An exposed β-strand edge beside a helix poses a double chemical problem. The strand's backbone needs hydrogen-bond partners to replace water, while the neighboring side chains need a surface that matches their shape and polarity. Here the site belongs to a CRM domain-containing protein from a Candidatus Pacearchaeota archaeon, and a 90-residue minibinder approaches it with a strand and a helix of its own. All complexes are modeled, so every structure and outcome is computed rather than measured.

The target sequence: MTVQSEVKFQLGKNLVTPGAIKAIDNSLKTHKRVRISVLKAATRDRTELKKIAEEIKSKTEKKTEYRILGYTIILIKQ

The starting binder: SKEELKKVDKFFEVFINLDNSLVKIKKKYPGVRYTIEAPAEPIEVNGKTVYSRGLALAMRGIKKSEIGDVIKETEDALKKFLDEVKKIKQ

Predicted starting complex, target first:
Amino acid sequence: MTVQSEVKFQLGKNLVTPGAIKAIDNSLKTHKRVRISVLKAATRDRTELKKIAEEIKSKTEKKTEYRILGYTIILIKQ
Amino acid sequence: SKEELKKVDKFFEVFINLDNSLVKIKKKYPGVRYTIEAPAEPIEVNGKTVYSRGLALAMRGIKKSEIGDVIKETEDALKKFLDEVKKIKQ
Repeated sequence: MTVQSEVKFQLGKNLVTPGAIKAIDNSLKTHKRVRISVLKAATRDRTELKKIAEEIKSKTEKKTEYRILGYTIILIKQ
Repeated sequence: SKEELKKVDKFFEVFINLDNSLVKIKKKYPGVRYTIEAPAEPIEVNGKTVYSRGLALAMRGIKKSEIGDVIKETEDALKKFLDEVKKIKQ
């Protein structure tokens, strides 16, 4: 089996905006997984990274779980 | 600023429109797989920090017999994306 198609977002200084949440929700309509790379300029604090992931999970309409690998949040549609 | 945040949010909307087009291409040519990314990096232009809006697209799994058709349809989707991005500056 080959690697699936995927969508990646980068989260910059603007952090979690309503437009970013809408785009993430829309991408989850057609993708099982969405990757969100958190740029160093946004945060270098691992604790803050978890808070960002929880905020995204709570604000998206699709039910998701997440994993954090380095500075990337992987949202997985449930 | 509020105005810059609105443009960033509109860019994400346009980006998703492009991804929807790529999903249709993948359905038409089932072996095709892609990675698409909307980078949002701060850069300096004339001493001012601005957010670079770009696009990275990688495609693979294109059958030899379908390369021409896949490339043409991908180009059409990208052209529409670029036209939509131009409208954001209005």

Each mutant is made from, and compared with, the template, meaning the best design so far. Residues belong to the binder unless assigned to the target.

F12, on the binder's first helix, rests against the target's F9, G19, A20 and A23. Does F12N outperform the template? No, it is predicted to underperform badly, and no reliable complex emerges. A small polar amide probably cannot replace a ring covering this nonpolar patch between strand and helix.

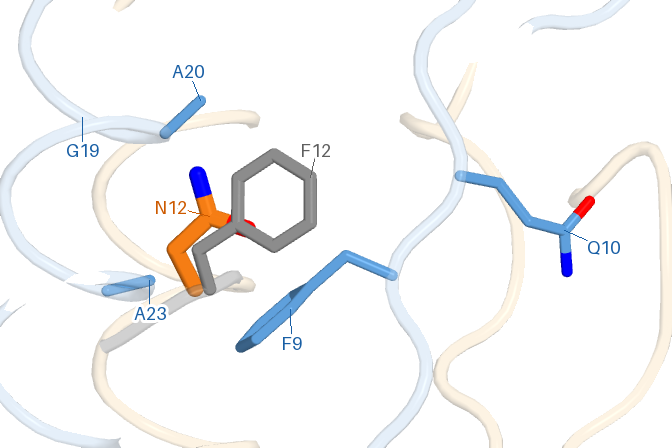
F12N near target F9, G19, A20 and A23, with the old side chain gray, the new one orange and target residues blue. Each close-up shows one of several predicted models, with close polar atoms joined by dashes; some don't hold up in repeat predictions, and the text doesn't count them.

Does L5Q/Y34V/E37K damage binding? Helical L5 touches target N14; on the strand, Y34 pairs with target E6 and contacts S5 and H31, while E37 meets target K8 and hydrogen-bonds to Q10. It does; predicted binding suffers, and the docking becomes uncertain. Losing the ring or placing lysine beside target K8 might be responsible.

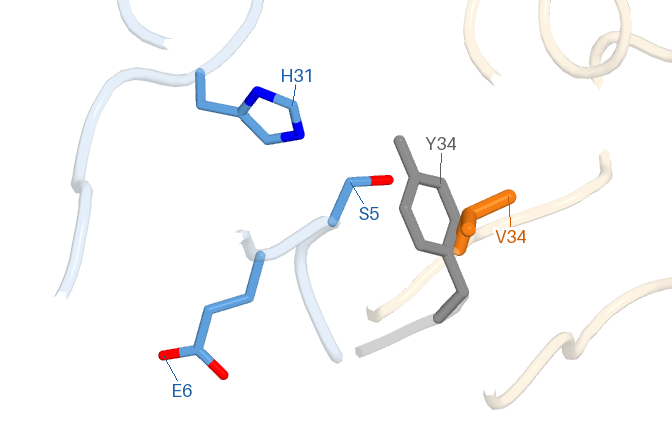
Y34V with target S5, E6 and H31.

V8 grazes target N14, and E37 lies against target K8 and Q10. Is V8L/E37Q a weaker or stronger partner? Stronger, the model suggests, and it becomes the template. L8 settles against target N14, while Q37 keeps its neighbors without the hydrogen bond. Leucine's longer reach may help, but neither mutation is tested alone.

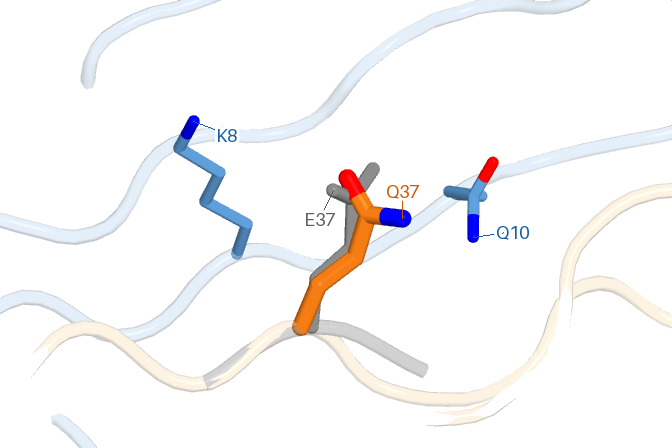
E37Q with target K8 and Q10.

Helical D19 hydrogen-bonds to target H31. Does D19H outperform the template? Yes, by a wide predicted margin, and it is carried forward. H19 contacts target V7 and S27, hydrogen-bonding to the latter. I16 gains target K22 and N20 bonds to target N26, though T35 and E41 lose contacts. An imidazole, both flat and polar, plausibly suits this mixed surface better than a carboxylate.

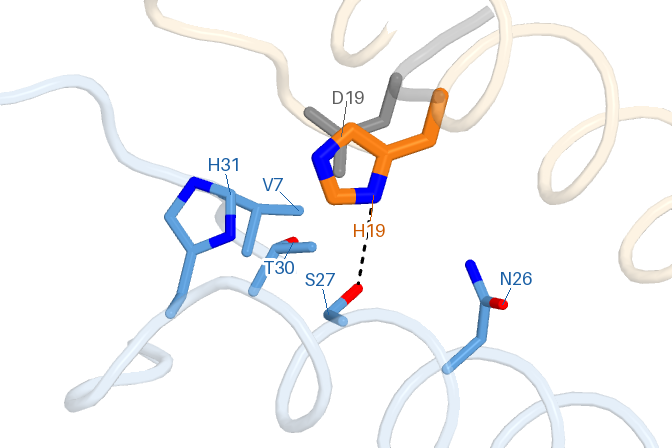
D19H with target V7, N26, S27, T30 and H31.

D9 hydrogen-bonds to the backbone of target G19. Does D9L damage binding? It does; predicted binding suffers severely, and the binder finds no dependable position. Aspartate likely caps the free amide groups at the start of the target helix, which leucine cannot do.

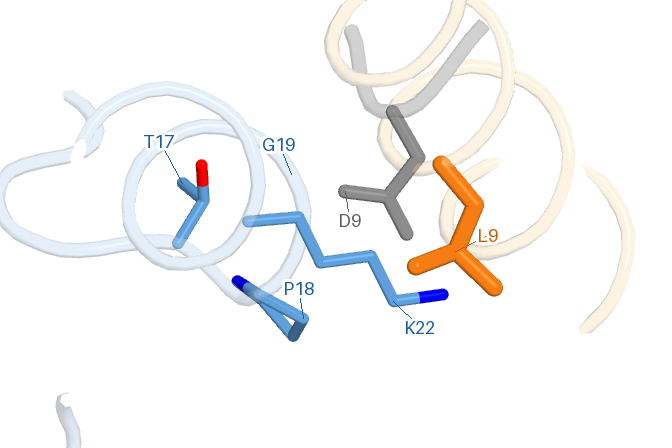
D9L laid onto the earlier design's pose, with target T17, P18, G19 and K22.

Is L8V/S65K/E75K a weaker or stronger partner? L8 touches target N14, while S65 and E75, on the second helix, make no lasting contact. Apparently neither, in the model, so the template stays. V8 only brushes target N14 and T17, D9 gains target P18, and the lysines remain unengaged. Leucine at position 8 thus seems dispensable here.

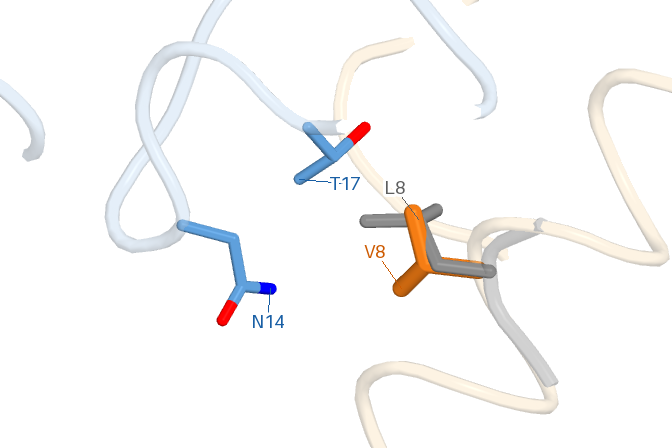
L8V with target N14 and T17.

Helical N20 hydrogen-bonds to target N26, and A40 on the strand sits against target Q10 and L11. Does N20I/A40Q outperform the template? No, it is predicted to fall far behind, without a credible docking. Isoleucine cannot supply that bond and glutamine may crowd the strand; either could explain it.

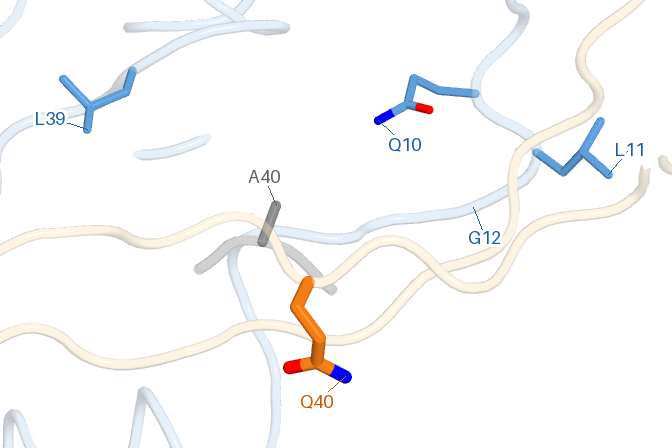
A40Q with target Q10, L11, G12 and L39.

A38 pairs backbone to backbone with target K8 and Q10 and touches F9. Assess whether A38L damages binding. It does; predicted binding drops sharply. L38 keeps target K8 and F9, but its bond to Q10 no longer joins the backbones. A40 loses target Q10 and H19 its bond to target S27, although E41 gains one to target N14. The extra bulk probably pries the strands apart.

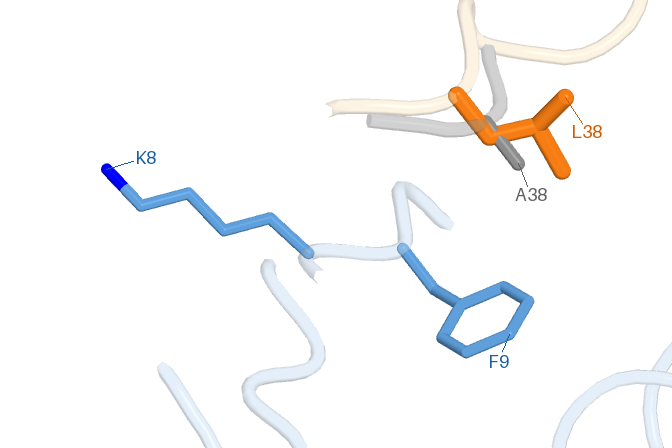
A38L with target K8 and F9.

With D9 bonded to target G19 and A40 against target Q10 and L11, is D9E/A40M a weaker or stronger partner? Much weaker, it appears from the modeling, which yields no trustworthy complex. Glutamate keeps the charge but may overreach the helix end, or methionine may be too large.

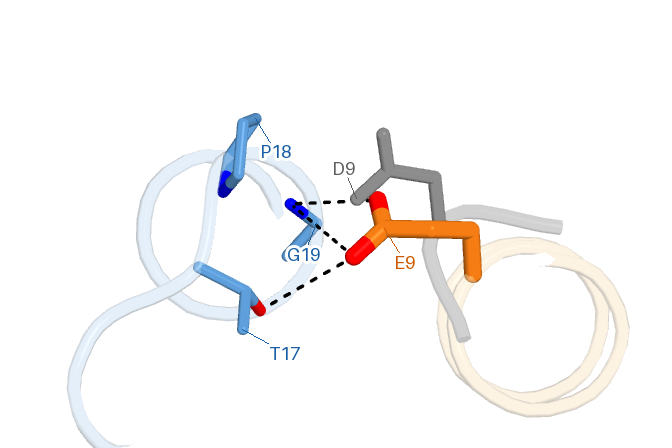
D9E with target T17, P18 and G19.

On the strand, T35 touches target E6, and Q37 touches target K8 and Q10. Does T35S/Q37R outperform the template? No, they are predicted to perform alike, and the template stands. S35 adds a hydrogen bond to target E6, and R37 keeps the same neighbors. This face seems to accommodate varied polar side chains, even a positive one near target K8.

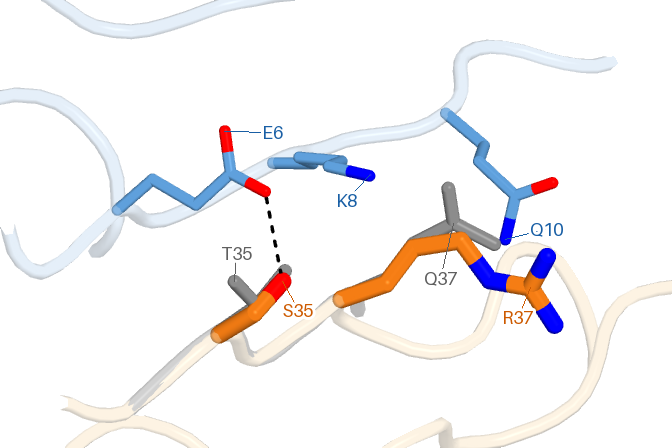
T35S/Q37R with target E6, K8 and Q10.

Does D9Y/Q37Y, which replaces the partner of target G19 and the neighbor of target K8 and Q10, damage binding? It does; computed binding suffers greatly, with no convincing placement. Losing aspartate could suffice, as D9L suggests, so little can be inferred about Y37.

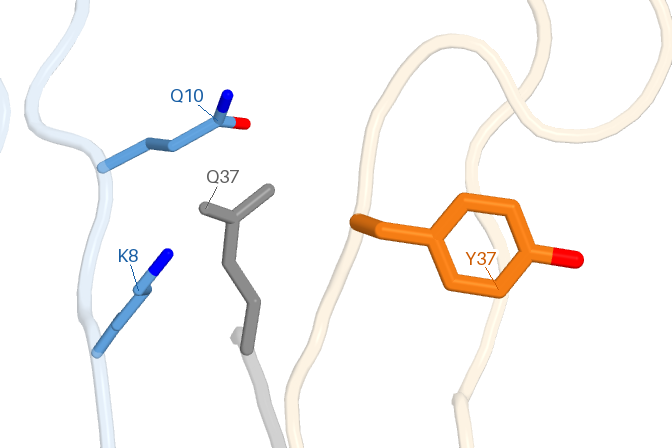
Q37Y laid onto the earlier design's pose, with target K8 and Q10.

D9 holds target G19, whereas K26 only skims target S5 and E41 skims target K13 and N14. Is D9G/K26R/E41K a weaker or stronger partner? Far weaker, by prediction, and its position is unresolved. Glycine removes the presumed cap and can loosen a helix, though the other mutations may contribute.

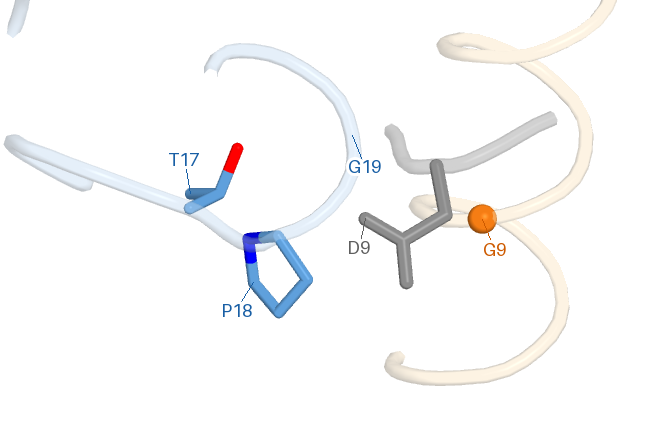
D9G laid onto the earlier design's pose, with target T17, P18 and G19.

Along the first helix, L5 meets target N14, D9 meets target G19, and F12 covers the patch around target F9. Does L5V/D9M/F12Y outperform the template? No, it is expected to underperform heavily, and no reliable arrangement appears. Tyrosine might bury an unsatisfied hydroxyl, but the missing aspartate prevents a verdict on it.

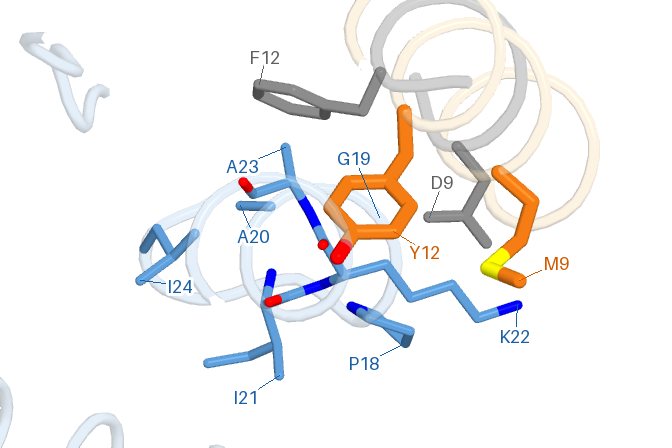
D9M/F12Y laid onto the earlier design's pose, with the target stretch from P18 to I24.

L8 contacts target N14, and F15, on the same helix, initially lies over target V7 and F9. Assess whether L8I/F15M damages binding. It does; the predicted loss is large and the docking doubtful. Since valine was tolerated at position 8, the loss of F15's rigid ring is the likelier cause.

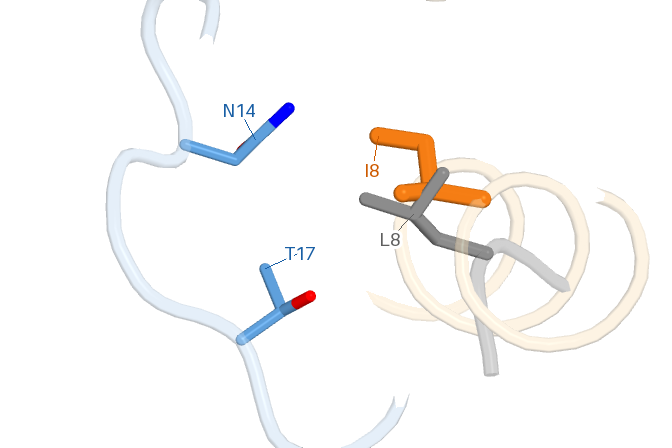
L8I with target N14 and T17.

I16 nestles against K22, A23 and N26 of the target helix, while K26 hardly reaches target S5. Is I16M/K26L a weaker or stronger partner? Considerably weaker, the model indicates. M16 keeps the same neighbors and L26 grazes target V3 and S5. R33 gains target Q4, but H19 loses its bond to target S27 and Y34 loses target H31. These modest shifts do not readily explain so large a drop.

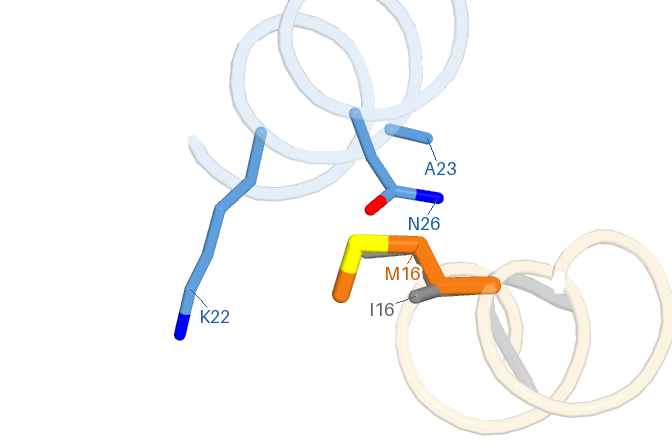
I16M with target K22, A23 and N26.

L5 touches target N14, and R33 on the strand contacts target T2 and V3, hydrogen-bonding to the V3 backbone. Does L5M/R33L outperform the template? No, it is predicted to do much worse, with no settled complex. Leucine cannot replace arginine's side-chain bond, a plausible cause, although L5M is not excluded.

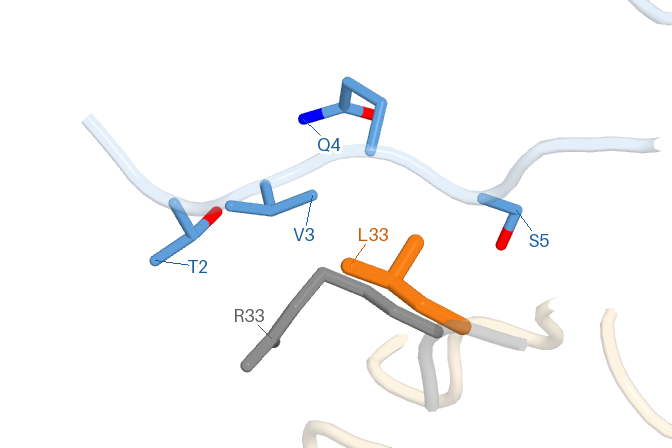
R33L laid onto the earlier design's pose, with target T2, V3, Q4 and S5.

Does F12V/A40S/E41L damage binding? F12 covers target F9 and the adjacent helix, A40 adjoins target Q10 and L11, and E41 brushes target K13 and N14. It does; predicted binding falls steeply and the orientation is unclear. Valine is nonpolar but probably too small for the patch, though the other mutations cloud that reading.

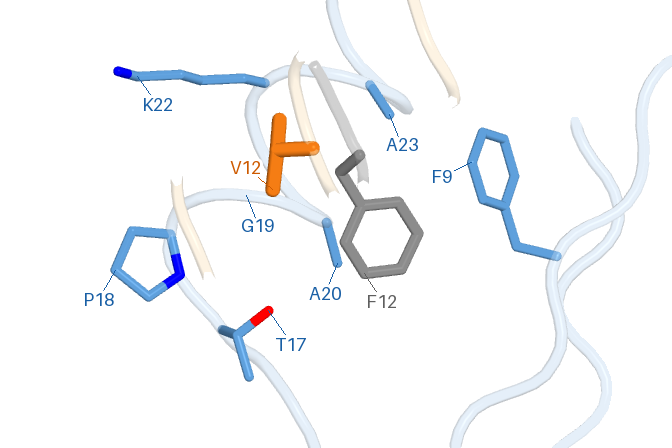
F12V laid onto the earlier design's pose, with target F9, G19, A20 and A23.

P39, on the strand, scarcely meets target Q10, and S65 and T74 have no steady contacts. Is P39K/S65K/T74V a weaker or stronger partner? Stronger, it appears in the model, and it becomes the template. K39 lies against target Q10, while K65 and V74 stay unengaged. L8 gains target L15, F12 gains target L11, and D9 bonds to target T17; L5 and L8 leave target N14, and H19 loses its bond to target S27. Removing proline may regularize the strand, but that mutation is not isolated.

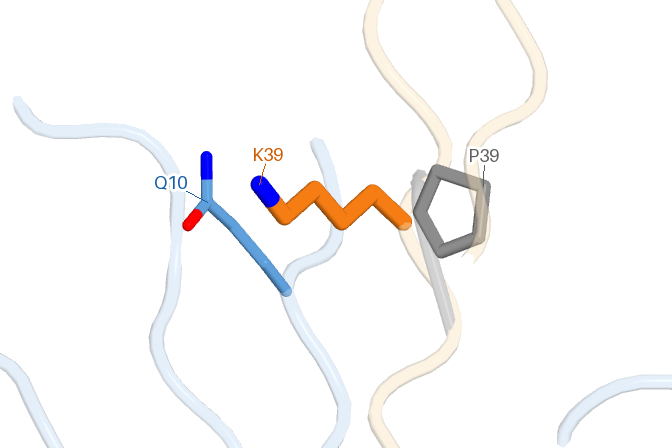
P39K with target Q10.

K39 touches target Q10, A40 now pairs with the backbone of target Q10 and G12, and E41 grazes target L15 and L39. Does K39E/A40E/E41R outperform the template? No, it is predicted to underperform. E39 retains target Q10 and R41 bonds to it, but R33 loses target Q4, and E40 gives up the pairing with target G12 while pressing on L11 and L15. A carboxylate beside leucines is likely costly.

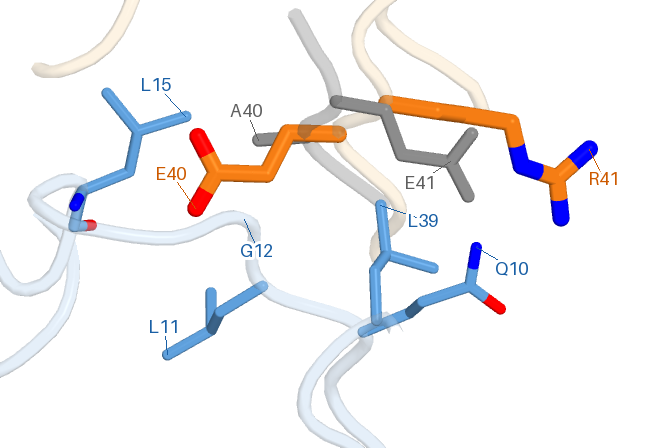
A40E/E41R with target Q10, L11, G12, L15 and L39.

The best design carries V8L/D19H/E37Q/P39K/S65K/T74V and is predicted to bind far better than the starting binder, with a confidently modeled interface.

Its sequence: SKEELKKLDKFFEVFINLHNSLVKIKKKYPGVRYTIQAKAEPIEVNGKTVYSRGLALAMRGIKKKEIGDVIKEVEDALKKFLDEVKKIKQ

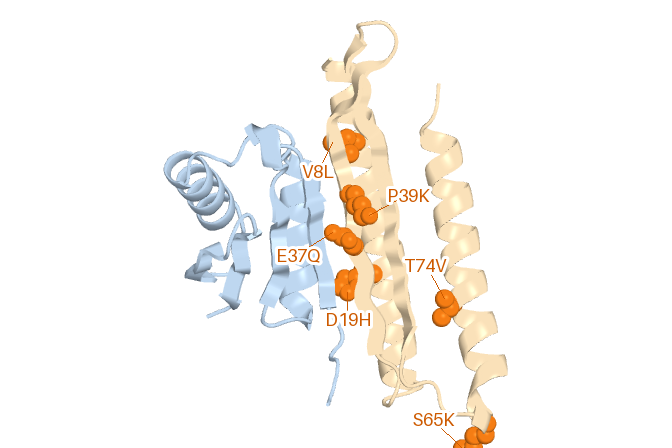
The final complex, with the target pale blue, the binder pale orange and the side chains that differ from the start as orange spheres.

For this target, the predictions favor a binder strand whose positions 34, 36, 38 and 40 pair with the target backbone from E6 to G12. They favor alanine at 38 and probably at 40, while 35 and 37 accept varied polar residues. On the helix, the clearest preferences are aspartate at 9 for target T17 and G19, phenylalanine at 12 for the nonpolar patch around target F9, and histidine at 19 against target V7 and S27. Combined mutants offer weaker support for keeping F15, I16, N20, R33 and Y34. The models argue against replacing D9, putting a small polar residue at 12, adding bulk at 38 and, more tentatively, enlarging 40 or leaving proline within the pairing strand.